Editing a minibinder against a RidA family protein

The target is a RidA family protein from Alphaproteobacteria.

Target sequence: MSDHRQINPPGFEGYVDDWQMSPGLVANGFLFLTGMTGHFADKPGAPPTPEDQARIAFERVAAVLEEAGCGWSDVVEMTSYHVDIHETLPSFRTVRARVVTQPFPAWTAIGVAALATPGVMHEVRVVARVPDTAPYDHARDV

Starting binder: DYKLAFLRSLRRSVEAHPEHAALYLDEVEFLRRIRGNGISPEVRELLDRIERRATELARENAQ

Folding the sequences together gives this model.
């Protein structure tokens, strides 16, 4: 059986320390990411546009993927949540198109009344397959 | 490759919304923190240019 392995890149300490959740968790060859949003936890408010928030959310996803030795081609499933989806999804789709690669992940996009932090318009959660060549070696370094 | 596309998107945001230059400087700080020193010279150069432009605009907004 594989051990669960927490993926916690620099800048994500609040996820573990304050919210008791892992930015990423590897289990049985898959990486599960926490839902990522496009706001700055240590600053008031949220970026003003849906595109700005989508960009930031995807940068967070990318940071966790890279820390786990994954790339965007390793993403197999994406679920995204959108406040005012008919207004906010088009720019999210544009940003998403810049990162997803063939074969494209399965994707569900859902409209919601609100997300946990006021002003947040997008939350995105992904599952990735950890490549066989992204070994435990980084976790083995003392 | 997506990193340059995202920075081009950020640069467009800076020019389209100069009144929010301080928020875009916050995004630059965020990117430097999460990407660390592992970014390519091309990505670093573009990020530096964006930071200089947003700094100029933030100074203009403060006048």
């Amino acid at each position: 059986m594989s051990d669960h392995r927490q993926i916690n890149p620099p800048g994500f300490e609040g996820y573990v320390d304050d919210w008791q959740m892992s930015p990423g968790l590897v289990a049985n060859g898959f990486l599960f990411l926490t839902g990522m949003t496009g706001h700055f936890a240590d600053k008031p408010g949220a970026p003003p546009t849906p595109e700005d928030q989508a960009r930031i959310a995807f940068e967070r996803v990318a940071a966790v993927l890279e820390e786990a030795g994954c790339g965007w081609s390793d993403v197999v499933e994406m679920t995204s949540y959108h406040v005012d989806i008919h207004e906010t999804l088009p720019s999210f789709r544009t940003v998403r198109a810049r990162v997803v690669t063939q074969p494209f992940p399965a994707w569900t996009a859902i409209g919601v009344a609100a997300l946990a932090t006021p002003g947040v318009m997008h939350e995105v959660r992904v599952v990735a397959r950890v490549p066989d060549t992204a070994p435990y070696d980084h976790a083995r370094d003392v | 490759d997506y990193k340059l596309a995202f920075l081009r998107s950020l640069r467009r945001s800076v020019e389209a919304h100069p009144e929010h230059a301080a928020l875009y400087l916050d995004e630059v700080e965020f990117l430097r923190r999460i990407r660390g020193n592992g970014i390519s010279p091309e990505v670093r150069e573009l990020l530096d240019r964006i930071e200089r432009r947003a700094t100029e605009l933030a100074r203009e907004n403060a006048q």

All structures and binding effects here are computed, and confirming them would take experiments.

The first candidate makes Y24->K and E27->H in helix 2 of the starting binder, the initial incumbent. Y24 hydrogen-bonds to target D52, while E27 sits near that acid, pairs with target R55 and rests on target I56. Note re this pair: predicted affinity falls sharply. No reliable pose emerges, perhaps because both the aromatic ring and the acid facing target R55 are gone. The incumbent stays.

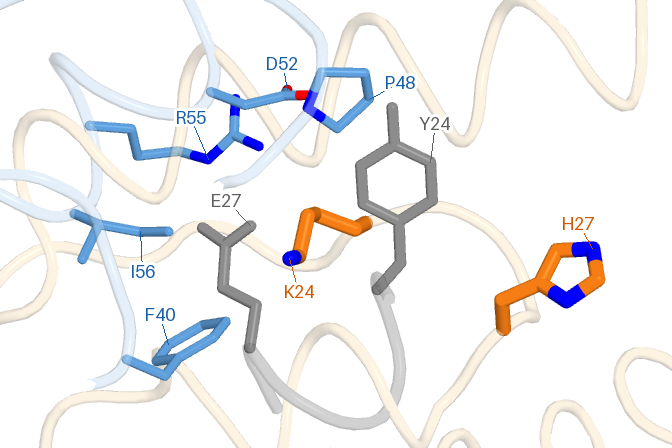
E27->H and Y24->K are overlaid on the incumbent's pose near target D52, R55 and I56, with old side chains gray, new ones orange and target residues blue. Dashes in these pictures mark polar contacts in a single prediction; only those that persist from model to model count as bonds in the text.

Next come Y2->F, S13->G, L23->I and F30->S. In helix 1, Y2 lies against target A62, W72 and V99 and hydrogen-bonds to target E66, while S13 bonds to target D52. In helix 2, L23 touches target P48, and F30 covers target F40, I56 and R60. If these edits were made, binding would probably be badly compromised. The complex is too uncertain to read. Losing hydroxyls and a large hydrophobic group could each matter, and none of the edits is kept.

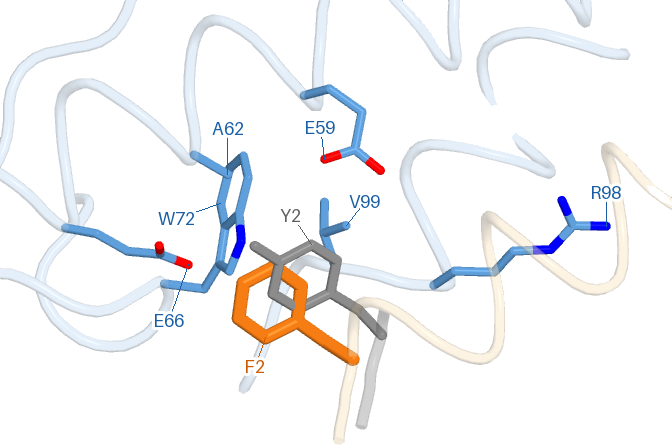
Y2->F is overlaid on the incumbent's pose beside target A62, E66, W72 and V99.

Another candidate combines S9->Y, H20->M, Y24->A and R33->M. S9 hydrogen-bonds to target E51, R55 and R98, loop residue H20 touches target P48, Y24 bonds to target D52, and R33 meets target G11. This set is likely, relative to the incumbent, very detrimental to binding. Its placement is unresolved. Tyrosine may crowd the serine's polar site, and alanine cannot bond to target D52. The incumbent stands.

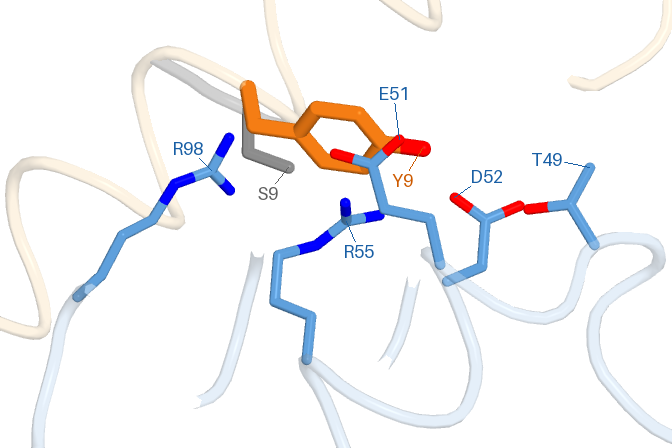
S9->Y is overlaid on the incumbent's pose among target E51, R55 and R98.

H17->R and R33->K follow. H17, in the loop after helix 1, only grazes target T49, and R33 rests on target G11. Note re these edits: they are predicted to improve affinity. R17 lies against target T49, hydrogen-bonds to the backbone of target P47 and forms a salt bridge with target D52. K33 touches target P10 as well as G11. Arginine's reach and charge plausibly help, though its share cannot be separated from the lysine's. Both edits enter the incumbent.

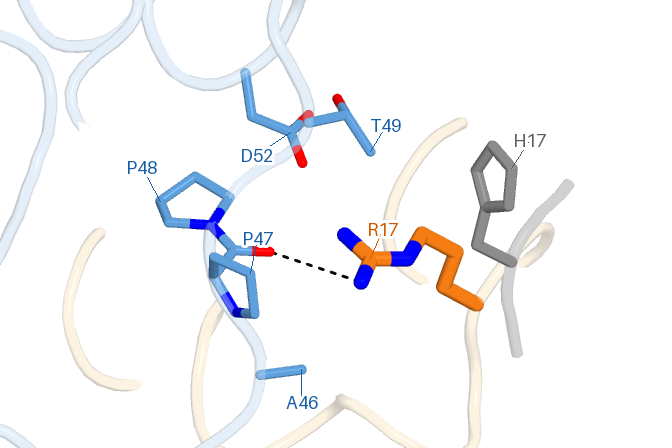
H17->R is shown with target P47, T49 and D52.

The next candidate pairs R17->H with F30->W. R17 has the contacts just described, and F30 now sits against target F12, F40, E59 and R60. If these edits were made, binding would probably weaken. H17 retains only target T49, and W30 loses target F12. The shorter loop residue, a poorer fit of the larger ring, or both may be responsible. The incumbent is unchanged.

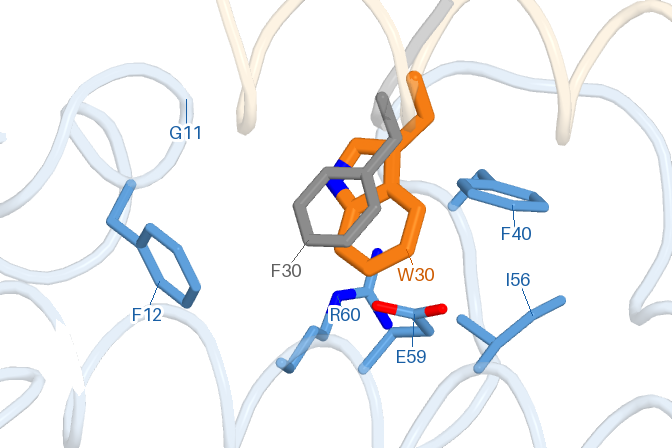
F30->W is shown with target F12, F40, E59 and R60.

In helix 1, A5->Q and S13->N are tried together. A5 touches target R98, and S13 hydrogen-bonds to target D52 and R55. The pair is likely to be much worse for binding than the incumbent. No dependable pose results. Both side chains grow, so this helix face may lack room for them. Neither is kept.

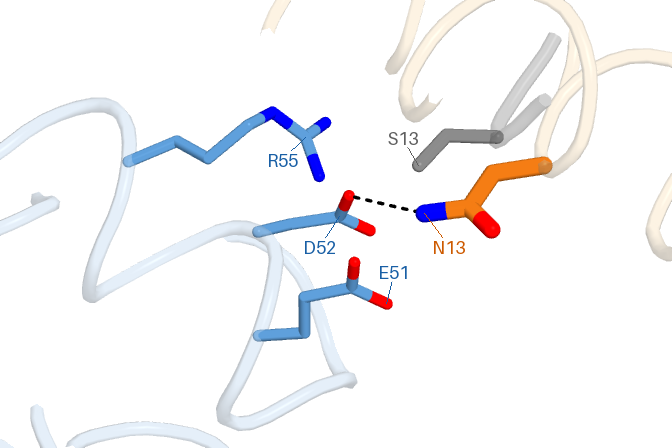
S13->N is shown near target E51, D52 and R55.

Y2->F, A22->E, R35->H and N37->D make up the next candidate. Y2 holds the patch around target W72 and bonds to target E66, while the others have no stable target contact in this incumbent. Note re this set: expected affinity drops steeply. The binder adopts a different pose, with F2 against target F12, E59 and R60 and its backbone bonded to that of target P10. H35 touches target F40 and bonds to target E59, and E22 and D37 remain unengaged. The missing tyrosine hydroxyl or the added negative charge may disfavor the original placement. The incumbent stays.

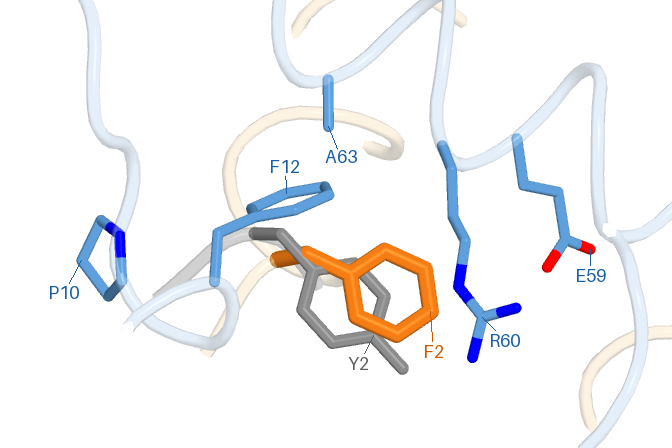
Y2->F is shown near target P10, F12, E59 and R60, with the old binder overlaid on the new pose.

Helix 2 next receives Y24->H and F30->K. Y24 bonds to and leans on target D52, and F30 covers the patch around target F12 and F40. If both were swapped, binding would probably suffer greatly. The model settles on no convincing arrangement. Histidine has less reach than tyrosine, and lysine puts a charge near target R60, so either could be at fault. Both are dropped.

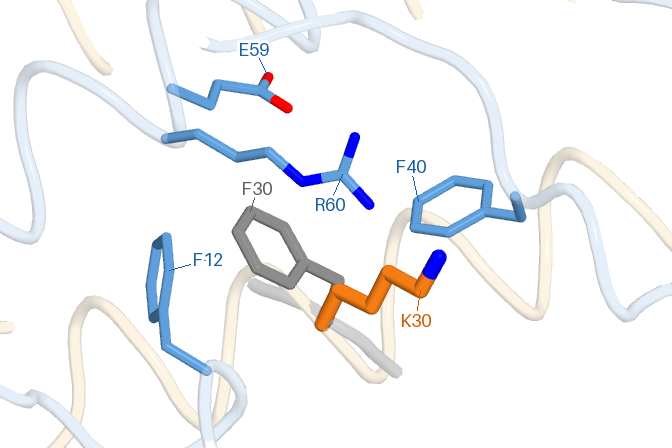
F30->K is overlaid on the incumbent's pose near target F12, F40 and R60.

A further candidate carries Y2->I, E27->T, F30->I and K33->L. Y2 and F30 occupy their respective patches, E27 pairs with target R55 and touches target F40, I56 and E59, and K33 meets target P10 and G11. Relative to the incumbent, these edits are likely to harm binding severely. The pose is unreliable. Aromatic packing and a salt bridge are removed together, and beta-branched residues tend to suit helices poorly. The incumbent holds.

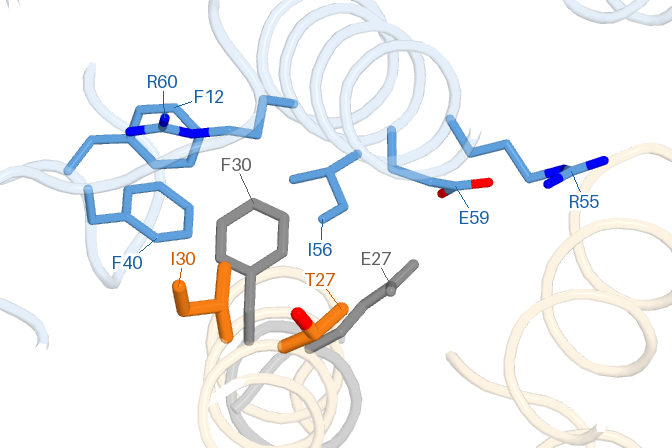
F30->I and E27->T are shown with target F12, F40, R55 and I56.

Y24->R and F30->L then replace the ring bonded to target D52 and the ring lying against target F12, F40, E59 and R60. Note re this pair: modelled affinity is far weaker. R24 forms a salt bridge with target D52 but sits close to the like charge of target R55, and binder R17 loses its own bridge to that aspartate. L30 keeps only target F40 and R60. Crowded positive charges and thinner packing may outweigh the new pairing. Neither edit is retained.

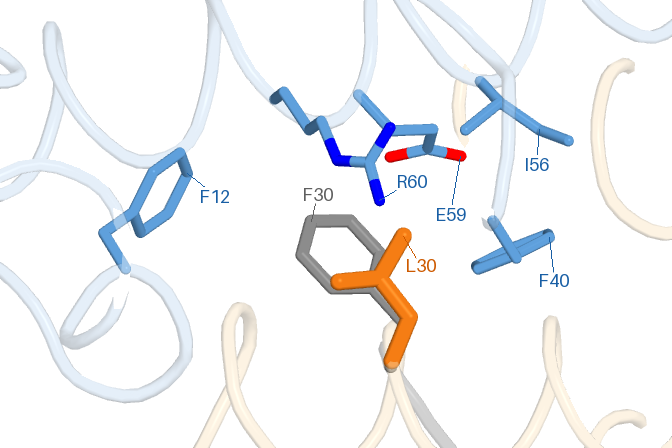
F30->L is shown with target F12, F40, E59 and R60.

Next are F6->L and D26->N. F6, in helix 1, contacts target R55, F58, E59, V95, R98 and V99. D26, in helix 2, touches target F40 and forms a salt bridge with target K43. If these edits were made, binding would probably improve. L6 touches just target R55, E59 and V99, and N26 stays against target F40 and K43 without the bridge. Binder F30 regains target I56, while binder R17 loses its bridge to target D52. The contacts do not readily explain the gain, though a smaller residue at binder position 6 may let the helices settle. Both edits join the incumbent.

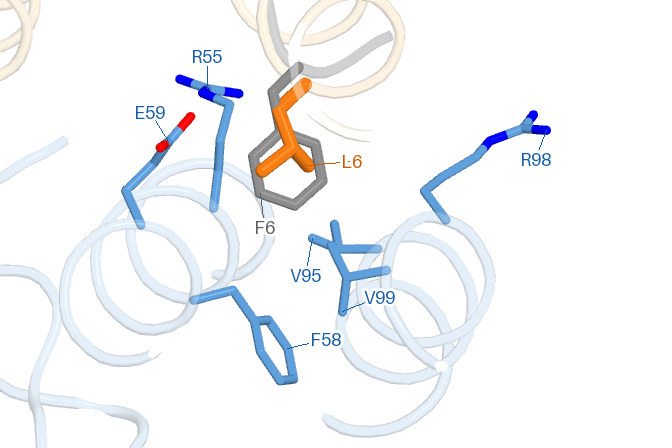
F6->L is shown among target R55, F58, E59, V95 and V99.

The following candidate makes A22->E, L23->G, G38->R and V43->A. Only L23 has steady contacts, with target G45 and P48. A22 is in helix 2, G38 in the loop after it and V43 in helix 3. This set is likely, relative to the incumbent, beneficial for binding. R38 forms a salt bridge with target E67, and binder K33 gains one with target E13, while E22, G23 and A43 make no lasting contact. The new charge pairs may help, but no edit is isolated. All four are carried forward.

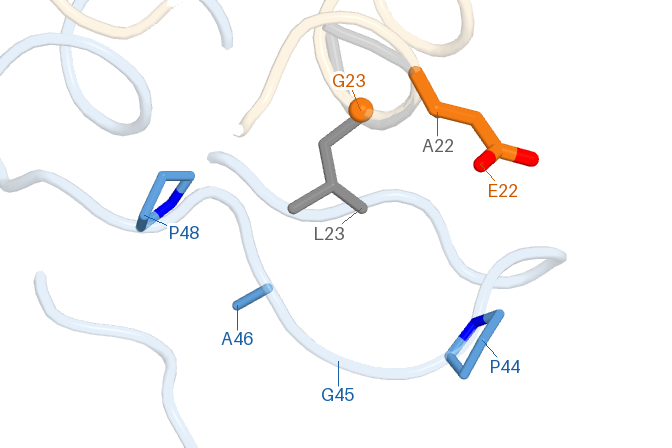
L23->G and A22->E are shown near target G45 and P48.

S9->D and R38->G come next. S9 hydrogen-bonds to target E51, R55 and R98, and R38 pairs with target E67. Note re these edits: predicted affinity stays about the same. D9 forms a salt bridge with target R98, G38 loses touch with the target, and binder K33 loses target G11 and E13. The new bridge may offset the losses, or the peripheral bridges may be worth little. The incumbent remains.

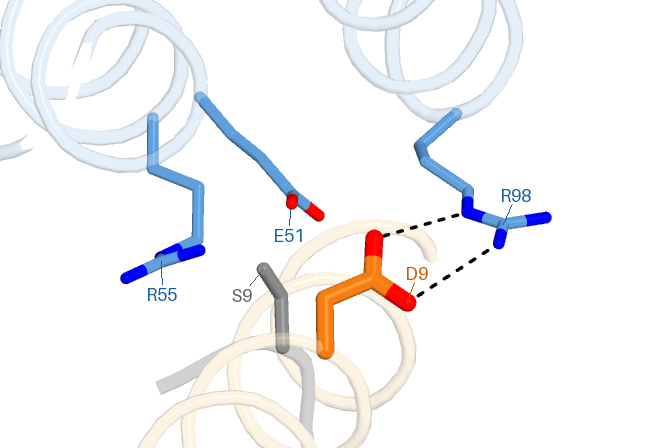
S9->D is shown with target E51, R55 and R98.

Another candidate makes L6->D and S9->G. L6 rests on target R55, E59 and V99, and S9 bonds to target E51, R55 and R98. If these edits were made, binding would probably be heavily compromised. D6 loses target V99 and brings its charge close to target E59, while G9 only brushes target R55. Repulsion, lost hydrogen bonds and a more flexible helix may all contribute. Both edits are discarded.

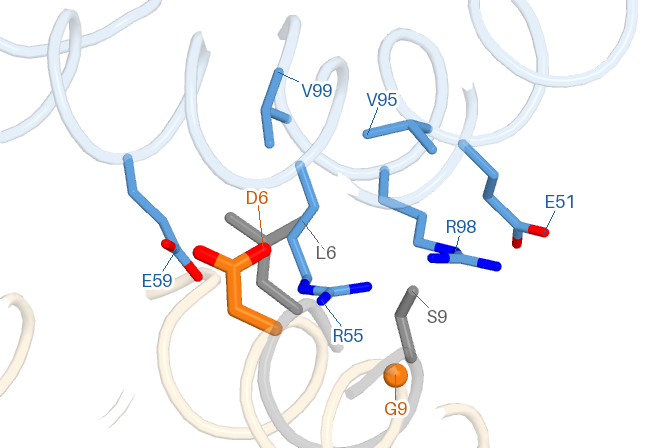
L6->D and S9->G are shown with target E51, R55, E59, R98 and V99.

S9->K and R17->Q alter the same hydrogen-bonding serine and the loop arginine, which now rests on target T49. The pair is likely detrimental to binding compared with the incumbent. K9 bonds to target T94 and touches target V95 instead of the serine's partners, and Q17 hardly reaches target T49. Lysine is plausibly too long and too positive for a site flanked by arginines, though the loop edit may share the cost. The incumbent stays.

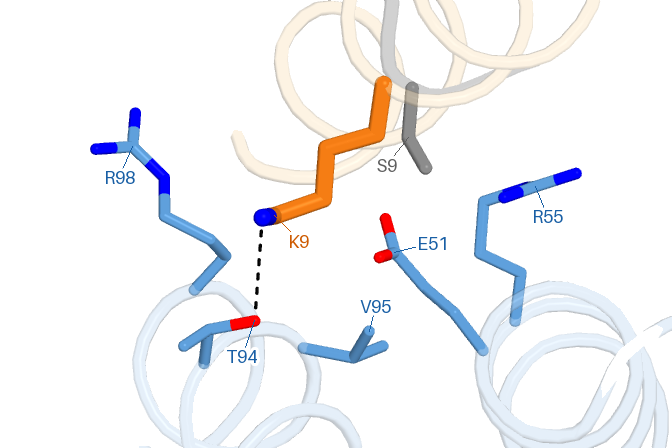
S9->K is shown with target R55, T94, V95 and R98.

K3->A and E27->L each change a charged residue. K3 pairs with target E66, and E27 pairs with target R55 while touching target F40 and I56. Note re this pair: computed affinity declines greatly. No trustworthy pose appears. Neither replacement can form a salt bridge, which suggests that at least one of these pairings matters. Neither edit is kept.

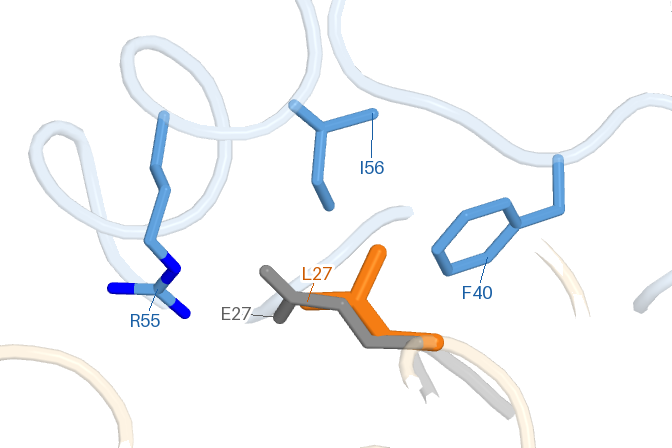
E27->L is overlaid on the incumbent's pose near target F40, R55 and I56.

The best design overall carries F6->L, H17->R, A22->E, L23->G, D26->N, R33->K, G38->R and V43->A. Its modelled interface is confident, and it is predicted to bind far better than the starting binder.

Final binder: DYKLALLRSLRRSVEARPEHAEGYLNEVEFLRKIRGNRISPEARELLDRIERRATELARENAQ

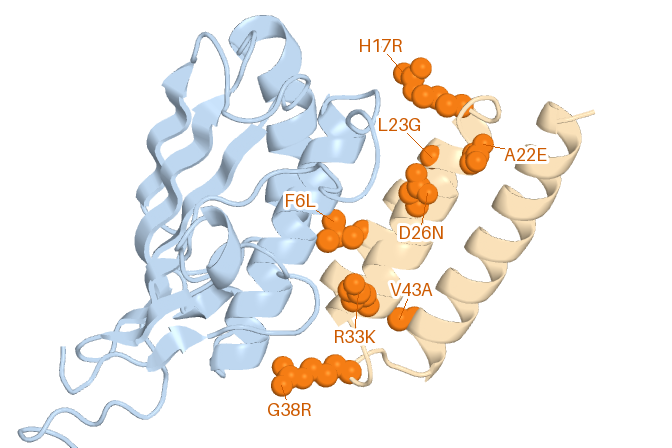
The final complex shows the target in pale blue and the binder in pale orange, with side chains that differ from the start as orange spheres.

Because every candidate combines edits, preferences at single positions are inferences. On binder helix 1, the predictions favor tyrosine at 2 against target A62, W72 and V99, lysine at 3 facing target E66, and a medium hydrophobic residue such as leucine at 6. Small polar side chains suit 9 and 13, near target E51, D52, R55 and R98. Serine serves at both, and aspartate appears tolerated at 9.

On binder helix 2, they favor tyrosine at 24 for target D52, glutamate at 27 for target R55, and phenylalanine at 30 against target F40, I56 and R60. Every candidate that replaces one of these is predicted to bind less well. Around the edges, binder R17 near target T49, K33 near target E13 and R38 near target E67 accompany predicted gains, although their salt bridges do not appear indispensable.

The predictions argue against an acid at binder position 6, glycine or long side chains at 9, a positive charge at 24 beside target R55, and giving up the aromatic rings at 2, 24 and 30.